# Nanobody recognition of a ClpS core domain

The target is an adaptor protein ClpS core domain-containing protein from Micromonosporaceae.

Target sequence: MTIVWDDPVNLMSYVTWVFQKLFGYSKEKAEQLMMDVHTKGKAVVSTGARERMEMDANQLHGYGLWATVDRA

Starting nanobody, numbered sequentially along the chain: QVQLQESGGGLVQPGGSLRLSCAASGLDISYYLMGWFRQAPGKEREFVAMITSRGSYADYADSVKGRFTISRDNGKNTVYLQMDSLKPEDTAVYYCAALNRRAYNYRTPSSYDSWGQGTQVTVSS

Predicted starting complex, target first:
């Protein structure tokens, strides 16, 4: 899993946009994930093989988001 | 220059409590995921707890869940570790640390860029 963590800097609309851009999600799904980050402190934003999850985390880092990879 | 400064360690009886503090300077911790680690003699530094930059989520090592609580006060630029129901197995030097922005794993010491000097916690035995 790739997990995005809450931070105090990035606007909610920016986070939503990043999820749509990187993962091709609908606005509704991207907004739900963004709300999980904001309200629950984290969201699982993608799943898959470790190498793909590390690539996803790396791309998220490039947009200034906190992202880690966890097995499950 | 970044400095993390732990305090609050000491000698305590089993079942006792301690509260560790980690005061930061040269770093605004409100932008960082922060962690606590510990190292007992002859052992590797191990993960204890992590807290998100706003304090909205915390994670713990299984061995300390339900006994330890990580918290933060971003206004004081300080992270805390409340340690209750202490056991002899908790005896170690405790370190606070700031996670690297590009880290993939917050449980691994090599993922942390900034470290404190450590504070000794000894649970009597």
């Amino acid at each position: 899993m790739t997990i995005v963590w809450d931070d105090p800097v990035n606007l909610m609309s920016y986070v939503t946009w990043v999820f749509q851009k990187l993962f091709g999600y609908s606005k509704e799904k991207a907004e739900q994930l963004m709300m999980d980050v904001h309200t629950k402190g984290k969201a699982v934003v993608s799943t898959g093989a470790r190498e793909r999850m590390e690539m996803d985390a790396n791309q998220l880092h490039g947009y200034g988001l906190w992202a880690t990879v966890d097995r499950a | 220059q970044v400095q993390l400064q732990e305090s609050g360690g000491g000698l305590v009886q089993p079942g006792g409590s301690l509260r560790l503090s980690c005061a930061a300077s040269g770093l605004d911790i409100s932008y960082y995921l922060m962690g606590w680690f510990r190292q007992a003699p002859g052992k590797e530094r191990e993960f204890v707890a992590m807290i998100t930059s706003r304090g909205s989520y915390a994670d713990y090592a299984d061995s300390v869940k339900g006994r330890f609580t990580i918290s933060r006060d971003n206004g004081k630029n300080t992270v805390y570790l409340q340690m209750d129901s202490l056991k002899p197995e908790d005896t170690a030097v405790y370190y606070c640390a700031a996670l690297n922005r590009r880290a993939y794993n917050y449980r691994t010491p090599s993922s942390y860029d900034s470290w404190g000097q450590g504070t000794q916690v000894t649970v009597s035995s």

Every complex described here is modeled, and every binding outcome is a prediction drawn from those models.

## 1. Leu33Ile and Thr52Asp

The mutant carrying Leu33Ile and Thr52Asp ranks lower than the starting nanobody, which remains the working design. Originally, Leu33 in CDR1 touches the target's Trp5 and Trp66, and Thr52 in CDR2 also rests against Trp5. The mutant cannot be placed reliably, but earlier branching at 33 or a charge beside the indole ring could be responsible.

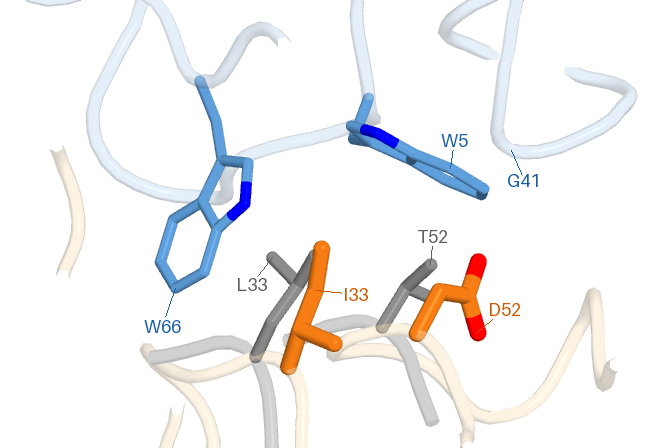
Leu33Ile and Thr52Asp near target Trp5 and Trp66, with old side chains gray, new ones orange and target residues blue. These views use one predicted model apiece and draw its polar contacts as dashes; some don't hold up in repeat predictions, and the text doesn't count them.

## 2. Leu33Gln and Arg101Lys

Together, Leu33Gln and Arg101Lys are expected to hurt binding and are dropped. Arg101 in CDR3 normally lies against the target's Trp66 and hydrogen-bonds to its Gly64 backbone. With the new pose uncertain, the cause is open: lysine lacks arginine's flat guanidinium group, and glutamine brings a polar amide to a contact with two tryptophans.

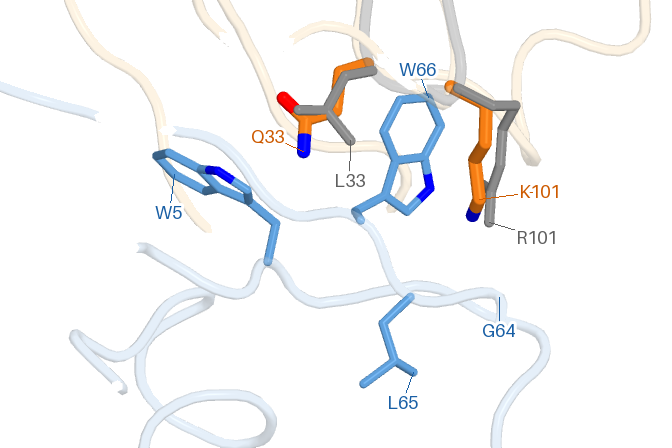
Arg101Lys and Leu33Gln beside target Trp5, Gly64 and Trp66.

## 3. Tyr31Leu and Tyr104Leu

With Tyr31Leu and Tyr104Leu, the nanobody ranks higher and becomes the working design. In CDR1, Tyr31 meets target Pro8 and Val9 and hydrogen-bonds through its backbone to Trp66, whereas leucine only grazes them. In CDR3, Leu104 gives up the target's helical Ala57 and His61 but keeps Glu54 and the backbone hydrogen bond to Val69. These thinner contacts do not explain the gain.

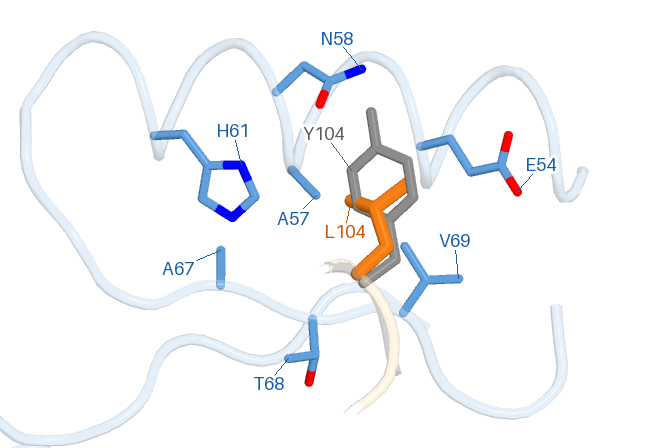
Tyr104Leu beside target Glu54, Ala57, His61 and Val69.

## 4. Ser53Tyr and Arg101Tyr

Ser53Tyr with Arg101Tyr makes the nanobody much less likely to bind, by the model, and neither is kept. In the working design, Ser53 in CDR2 hydrogen-bonds to the target's Asp6 backbone, and Arg101 leans on Trp66. No dependable pose emerges. A large ring may not fit where serine approaches the backbone, though either tyrosine could be at fault.

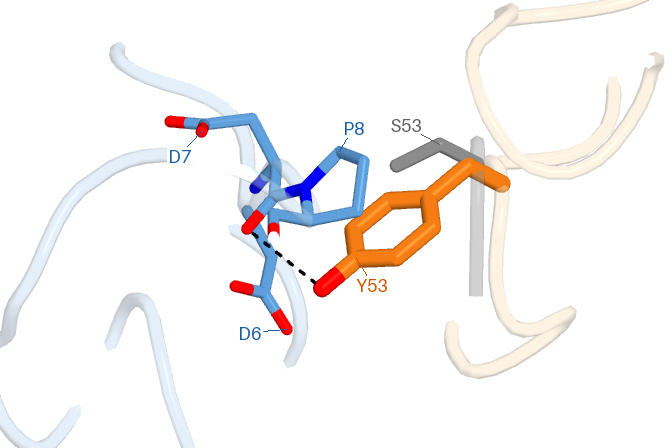
Ser53Tyr next to target Asp6, Asp7 and Pro8.

## 5. Ser30Leu and Leu104Val

The pair Ser30Leu and Leu104Val is predicted to destabilize the complex and is set aside. Leu30 makes fuller contact with target Pro8 than serine does. Val104 keeps the backbone bond to target Val69 but no longer reaches Glu54, suggesting that side-chain length matters at 104.

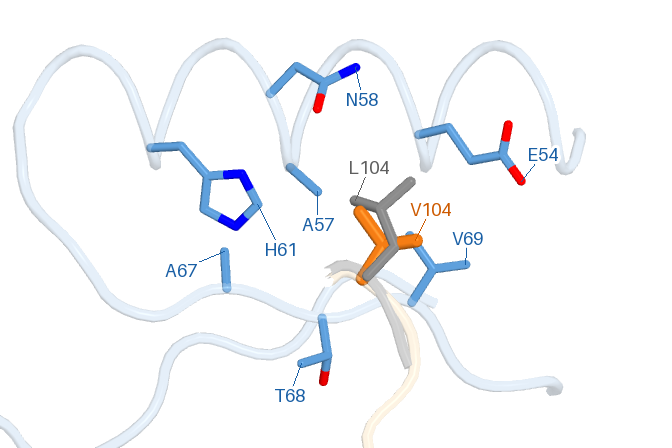
Leu104Val near target Glu54 and Val69.

## 6. Arg101His and Arg102His

Arg101His and Arg102His leave the ranking about level, so the working design stands. The histidines inherit the arginines' target partners, Trp66 for 101 and His61 for 102. The nanobody's Tyr32 and Leu99 lose Trp66, while its Ser53 gains that contact and Leu31 settles against Pro8. Since histidine is mostly neutral, a full positive charge seems unnecessary at these two positions.

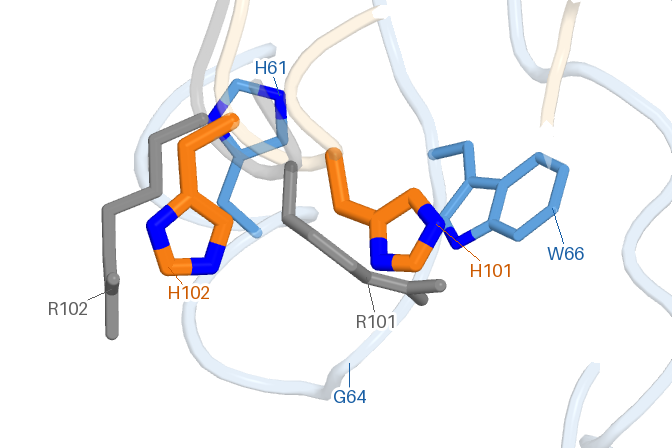
Arg101His and Arg102His with target His61, Gly64 and Trp66.

## 7. Ser53Asn and Leu99Val

Combining Ser53Asn with Leu99Val ranks far lower, and the mutant is discarded. The changes disturb the serine that bonds to the target's Asp6 backbone and the CDR3 leucine that touches Trp66. The resulting pose is unreliable. Asparagine may be too large for the first role, or valine too short for the second.

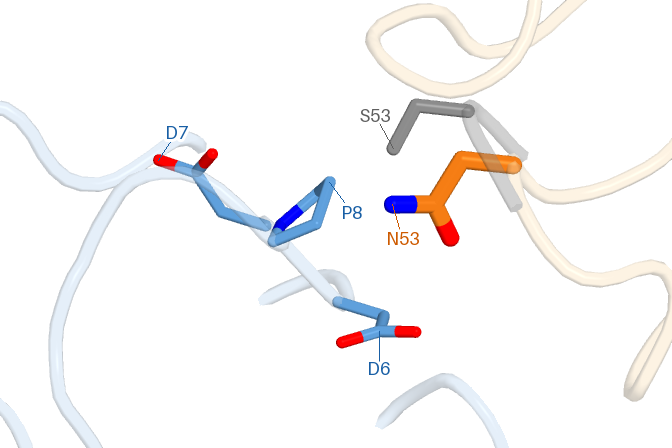
Ser53Asn alongside target Asp6, Asp7 and Pro8.

## 8. Leu33Phe and Tyr106His

Leu33Phe plus Tyr106His is expected to hurt binding and is not adopted. Phe33 still touches both target tryptophans, and His106 in CDR3 still touches Trp5. The nanobody's Ser56 gains a hydrogen bond to target Asp6, but its Tyr32 loses Trp66. The rigid phenyl ring may displace its neighbor, or the smaller, more polar histidine may cover Trp5 less well.

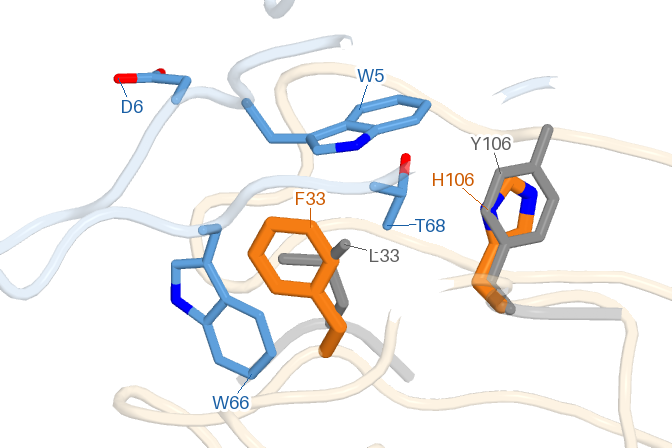
Leu33Phe and Tyr106His around target Trp5 and Trp66.

## 9. Thr52Asn and Tyr57Phe

The nanobody is less likely to bind, by the model, with Thr52Asn and Tyr57Phe, so both are dropped. Asn52 stays against target Trp5. In CDR2, Phe57 retains Trp5 and Lys42 but loses tyrosine's hydrogen bond to the lysine, while Arg101 gains a salt bridge to target Asp7. The cost could come from the missing hydroxyl or from a more polar side chain at 52.

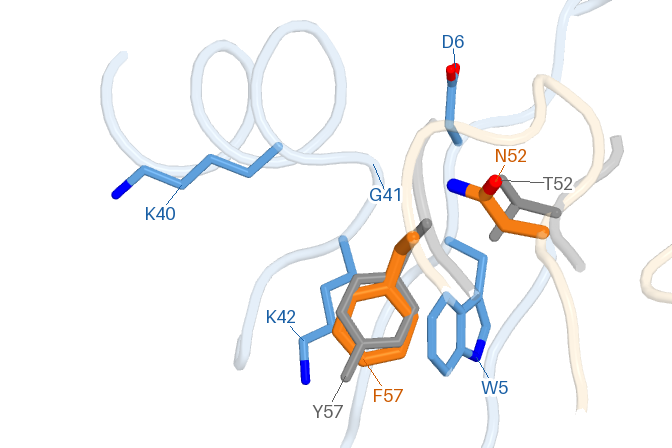
Tyr57Phe and Thr52Asn near target Trp5 and Lys42.

## 10. Leu33Met and Arg101Phe

Leu33Met and Arg101Phe are predicted to stabilize the complex, and both enter the working design. Met33 keeps both target tryptophans. Where Arg101 rests only on Trp66, Phe101 spans the target's His61, Gly64, Leu65 and Trp66, a helix end and the adjoining loop. The nanobody's Ser56 also bonds to target Asp6. The ring's broader coverage is a plausible source of the gain, though flexible methionine may contribute.

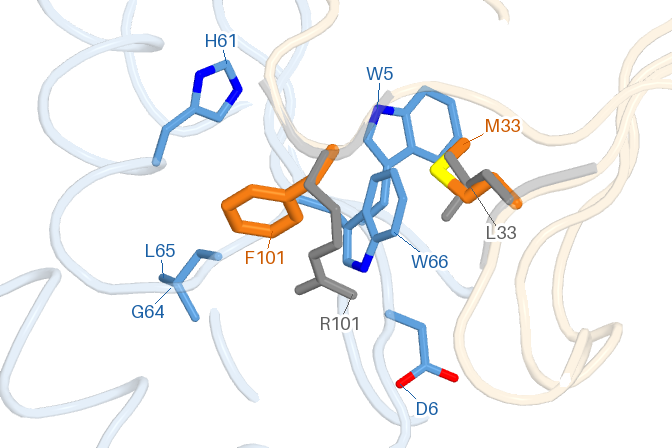
Arg101Phe and Leu33Met among target Trp5, His61, Gly64, Leu65 and Trp66.

## 11. Met33Leu and Phe101Thr

A mutant with Met33Leu and Phe101Thr ranks far below the working design and is rejected. Its placement is uncertain, but threonine is probably too small to cover the target from His61 to Trp66. Leucine served at 33 in earlier working designs, which points toward 101 without isolating it.

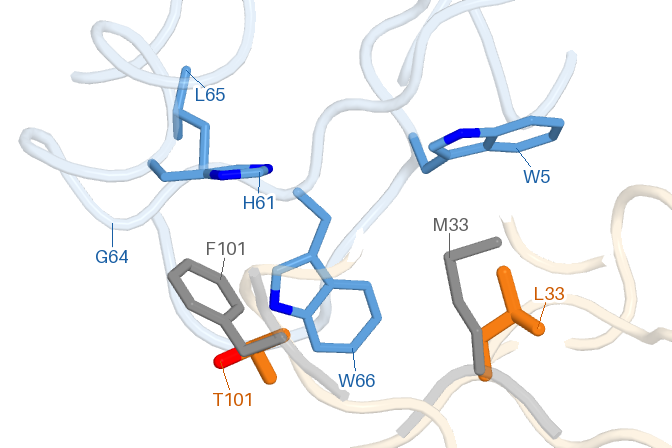
Phe101Thr and Met33Leu near target Trp5, His61 and Trp66.

## 12. Tyr57Pro and Tyr106Pro

Tyr57Pro and Tyr106Pro are expected to hurt binding severely, and both tyrosines stay. The changes remove two rings from target Trp5, along with the hydrogen bond to Lys42, and the model finds no convincing arrangement. Proline also restricts the backbone and could distort CDR2 or CDR3.

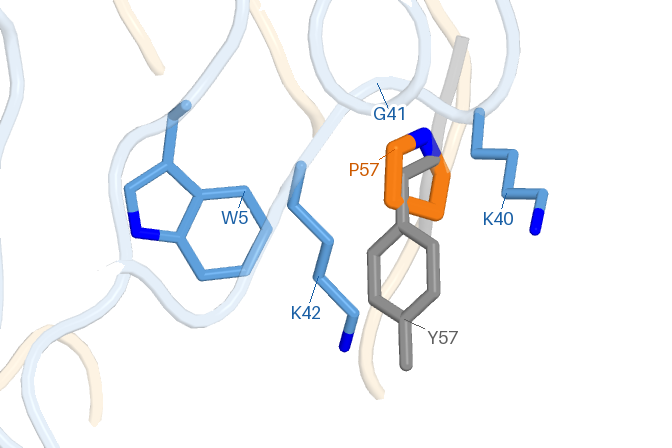
Tyr57Pro beside target Trp5, Gly41 and Lys42.

## 13. Leu99Ala and Phe101Tyr

Introducing Leu99Ala and Phe101Tyr is predicted to destabilize the complex greatly, so the working design is retained. Both original residues touch target Trp66, and the mutant has no trustworthy pose. Alanine may leave a gap, or tyrosine's hydroxyl may fit poorly near the target's Gly64 and Leu65. Each suspicion echoes an earlier paired loss, in mutants 7 and 4 respectively.

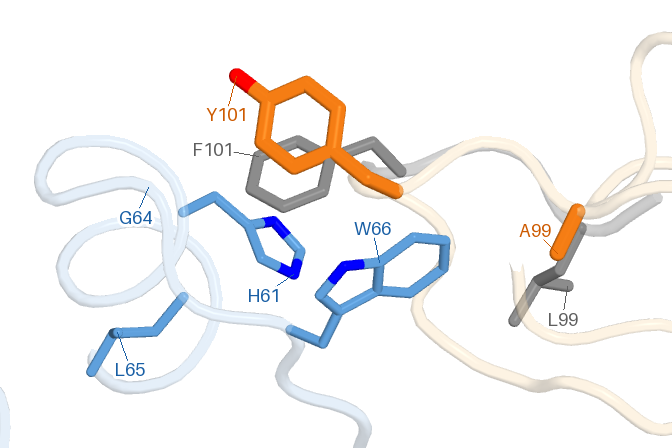
Phe101Tyr and Leu99Ala with target His61, Gly64, Leu65 and Trp66.

## 14. Ser56Asn and Tyr57Thr

Ser56Asn with Tyr57Thr ranks about the same and is not carried forward. Asn56 keeps the hydrogen bond to target Asp6, lies closer against it and adds a bond to the His38 backbone. Thr57 retains Trp5 but trades Lys42 for Gly41. The nanobody's Arg54 gains a bond to His38, and its Tyr106 reaches Thr68. These gains may offset the loss of Lys42, or that contact may matter little.

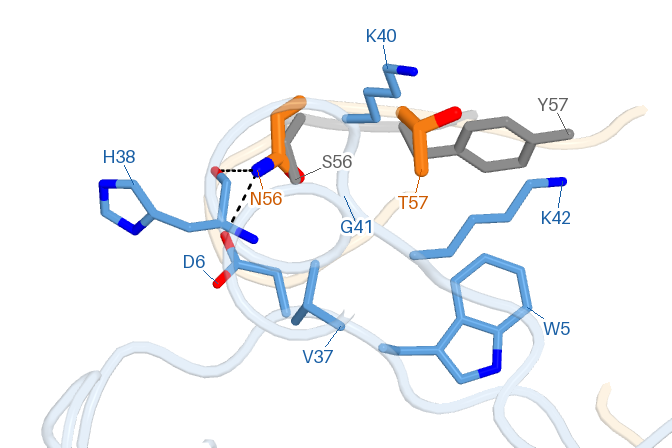
Ser56Asn and Tyr57Thr near target Trp5, Asp6, His38, Gly41 and Lys42.

## 15. Arg54His and Ser56Thr

The ranking falls with Arg54His and Ser56Thr, and both CDR2 changes are dropped. His54 still touches target Pro8, but its link to Asp6 is a hydrogen bond instead of a salt bridge. Thr56 loses serine's bond and merely brushes Asp6, Lys40 and Gly41. Both changes erode pairing with the same carboxylate, which likely explains the decline.

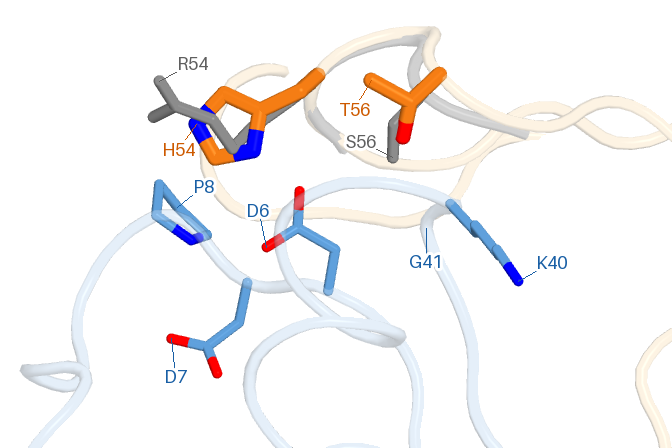
Arg54His and Ser56Thr around target Asp6 and Pro8.

## 16. Met33Leu and Ala103His

Met33Leu and Ala103His yield a nanobody far less likely to bind, by the model, and are rejected. Ala103 in CDR3 sits just within reach of target His61, Ala67 and Thr68, where histidine might be crowded, though the mutant's pose is too doubtful to tell. The return to Leu33 also features in mutant 11, so losing methionine may matter in both.

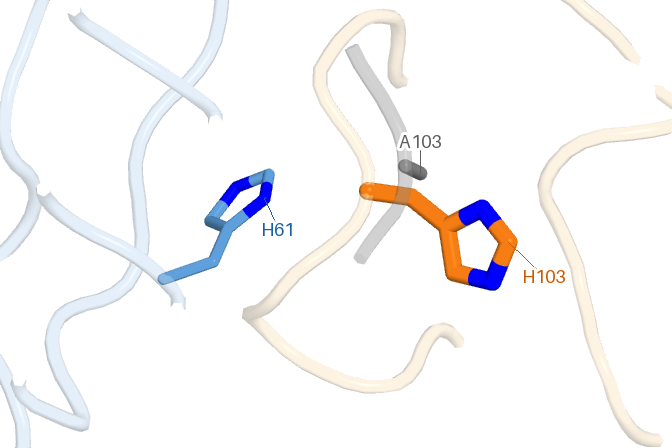
Ala103His beside target His61, with the mutant laid onto the earlier design's pose.

## 17. Tyr57Ser and Arg102Trp

Tyr57Ser and Arg102Trp are expected to help binding, and both are kept. Ser57 gives up target Trp5 and Lys42 and touches Gly41 instead. Trp102 takes over arginine's contact with target His61, and the nanobody's Tyr106 gains Thr68. The broad indole may suit the histidine better, and Tyr57's bond to Lys42 appears dispensable, but the two changes cannot be credited separately.

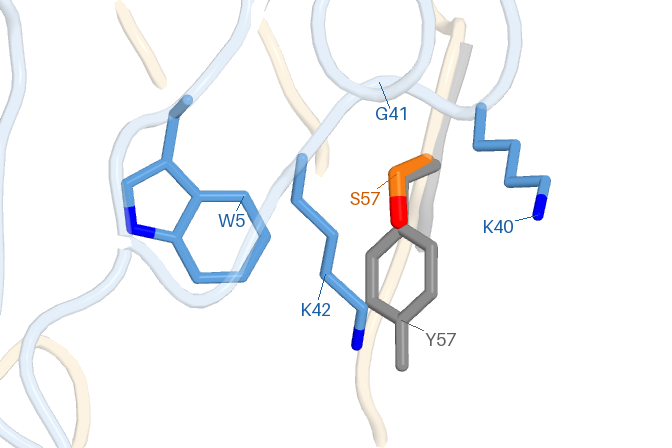
Tyr57Ser next to target Trp5, Gly41 and Lys42.

## What the target wants from a binder

Mutant 17 is the best design overall, carrying Tyr31Leu, Leu33Met, Tyr57Ser, Arg101Phe, Arg102Trp and Tyr104Leu. It ranks far above the start, although its predicted interface is only moderately certain.

Final sequence: QVQLQESGGGLVQPGGSLRLSCAASGLDISLYMMGWFRQAPGKEREFVAMITSRGSSADYADSVKGRFTISRDNGKNTVYLQMDSLKPEDTAVYYCAALNFWALNYRTPSSYDSWGQGTQVTVSS

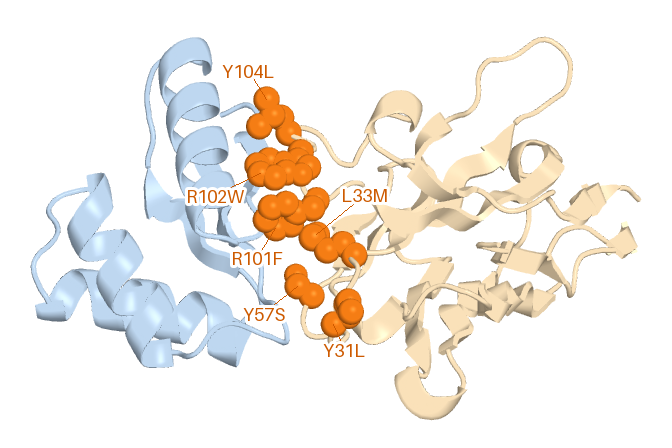
The final complex, with the target pale blue, the nanobody pale orange and side chains that differ from the start as orange spheres.

The predictions favor largely nonpolar cover for the target's two tryptophans. The nanobody's Met33 touches both, with Met50, Thr52 and Tyr106 on Trp5, and Tyr32, Leu99 and Phe101 on Trp66. Around the target's His61, they favor phenylalanine at 101 and tryptophan at 102. Leucine at 104 reaches target Glu54 while its backbone pairs with Val69.

Target Asp6 is the main polar anchor, served by a positive charge at 54 and a small hydrogen-bond donor at 56. The nanobody's tyrosines at 31 and 57 are replaceable.

Because every change is made in a pair, the cautions are tentative. The predictions disfavor enlarging Ser53 or Ala103, shortening Leu99 or Leu104, replacing Met33 or Thr52, putting tyrosine or threonine at 101, placing prolines at 57 and 106, and giving up the salt bridge to Asp6.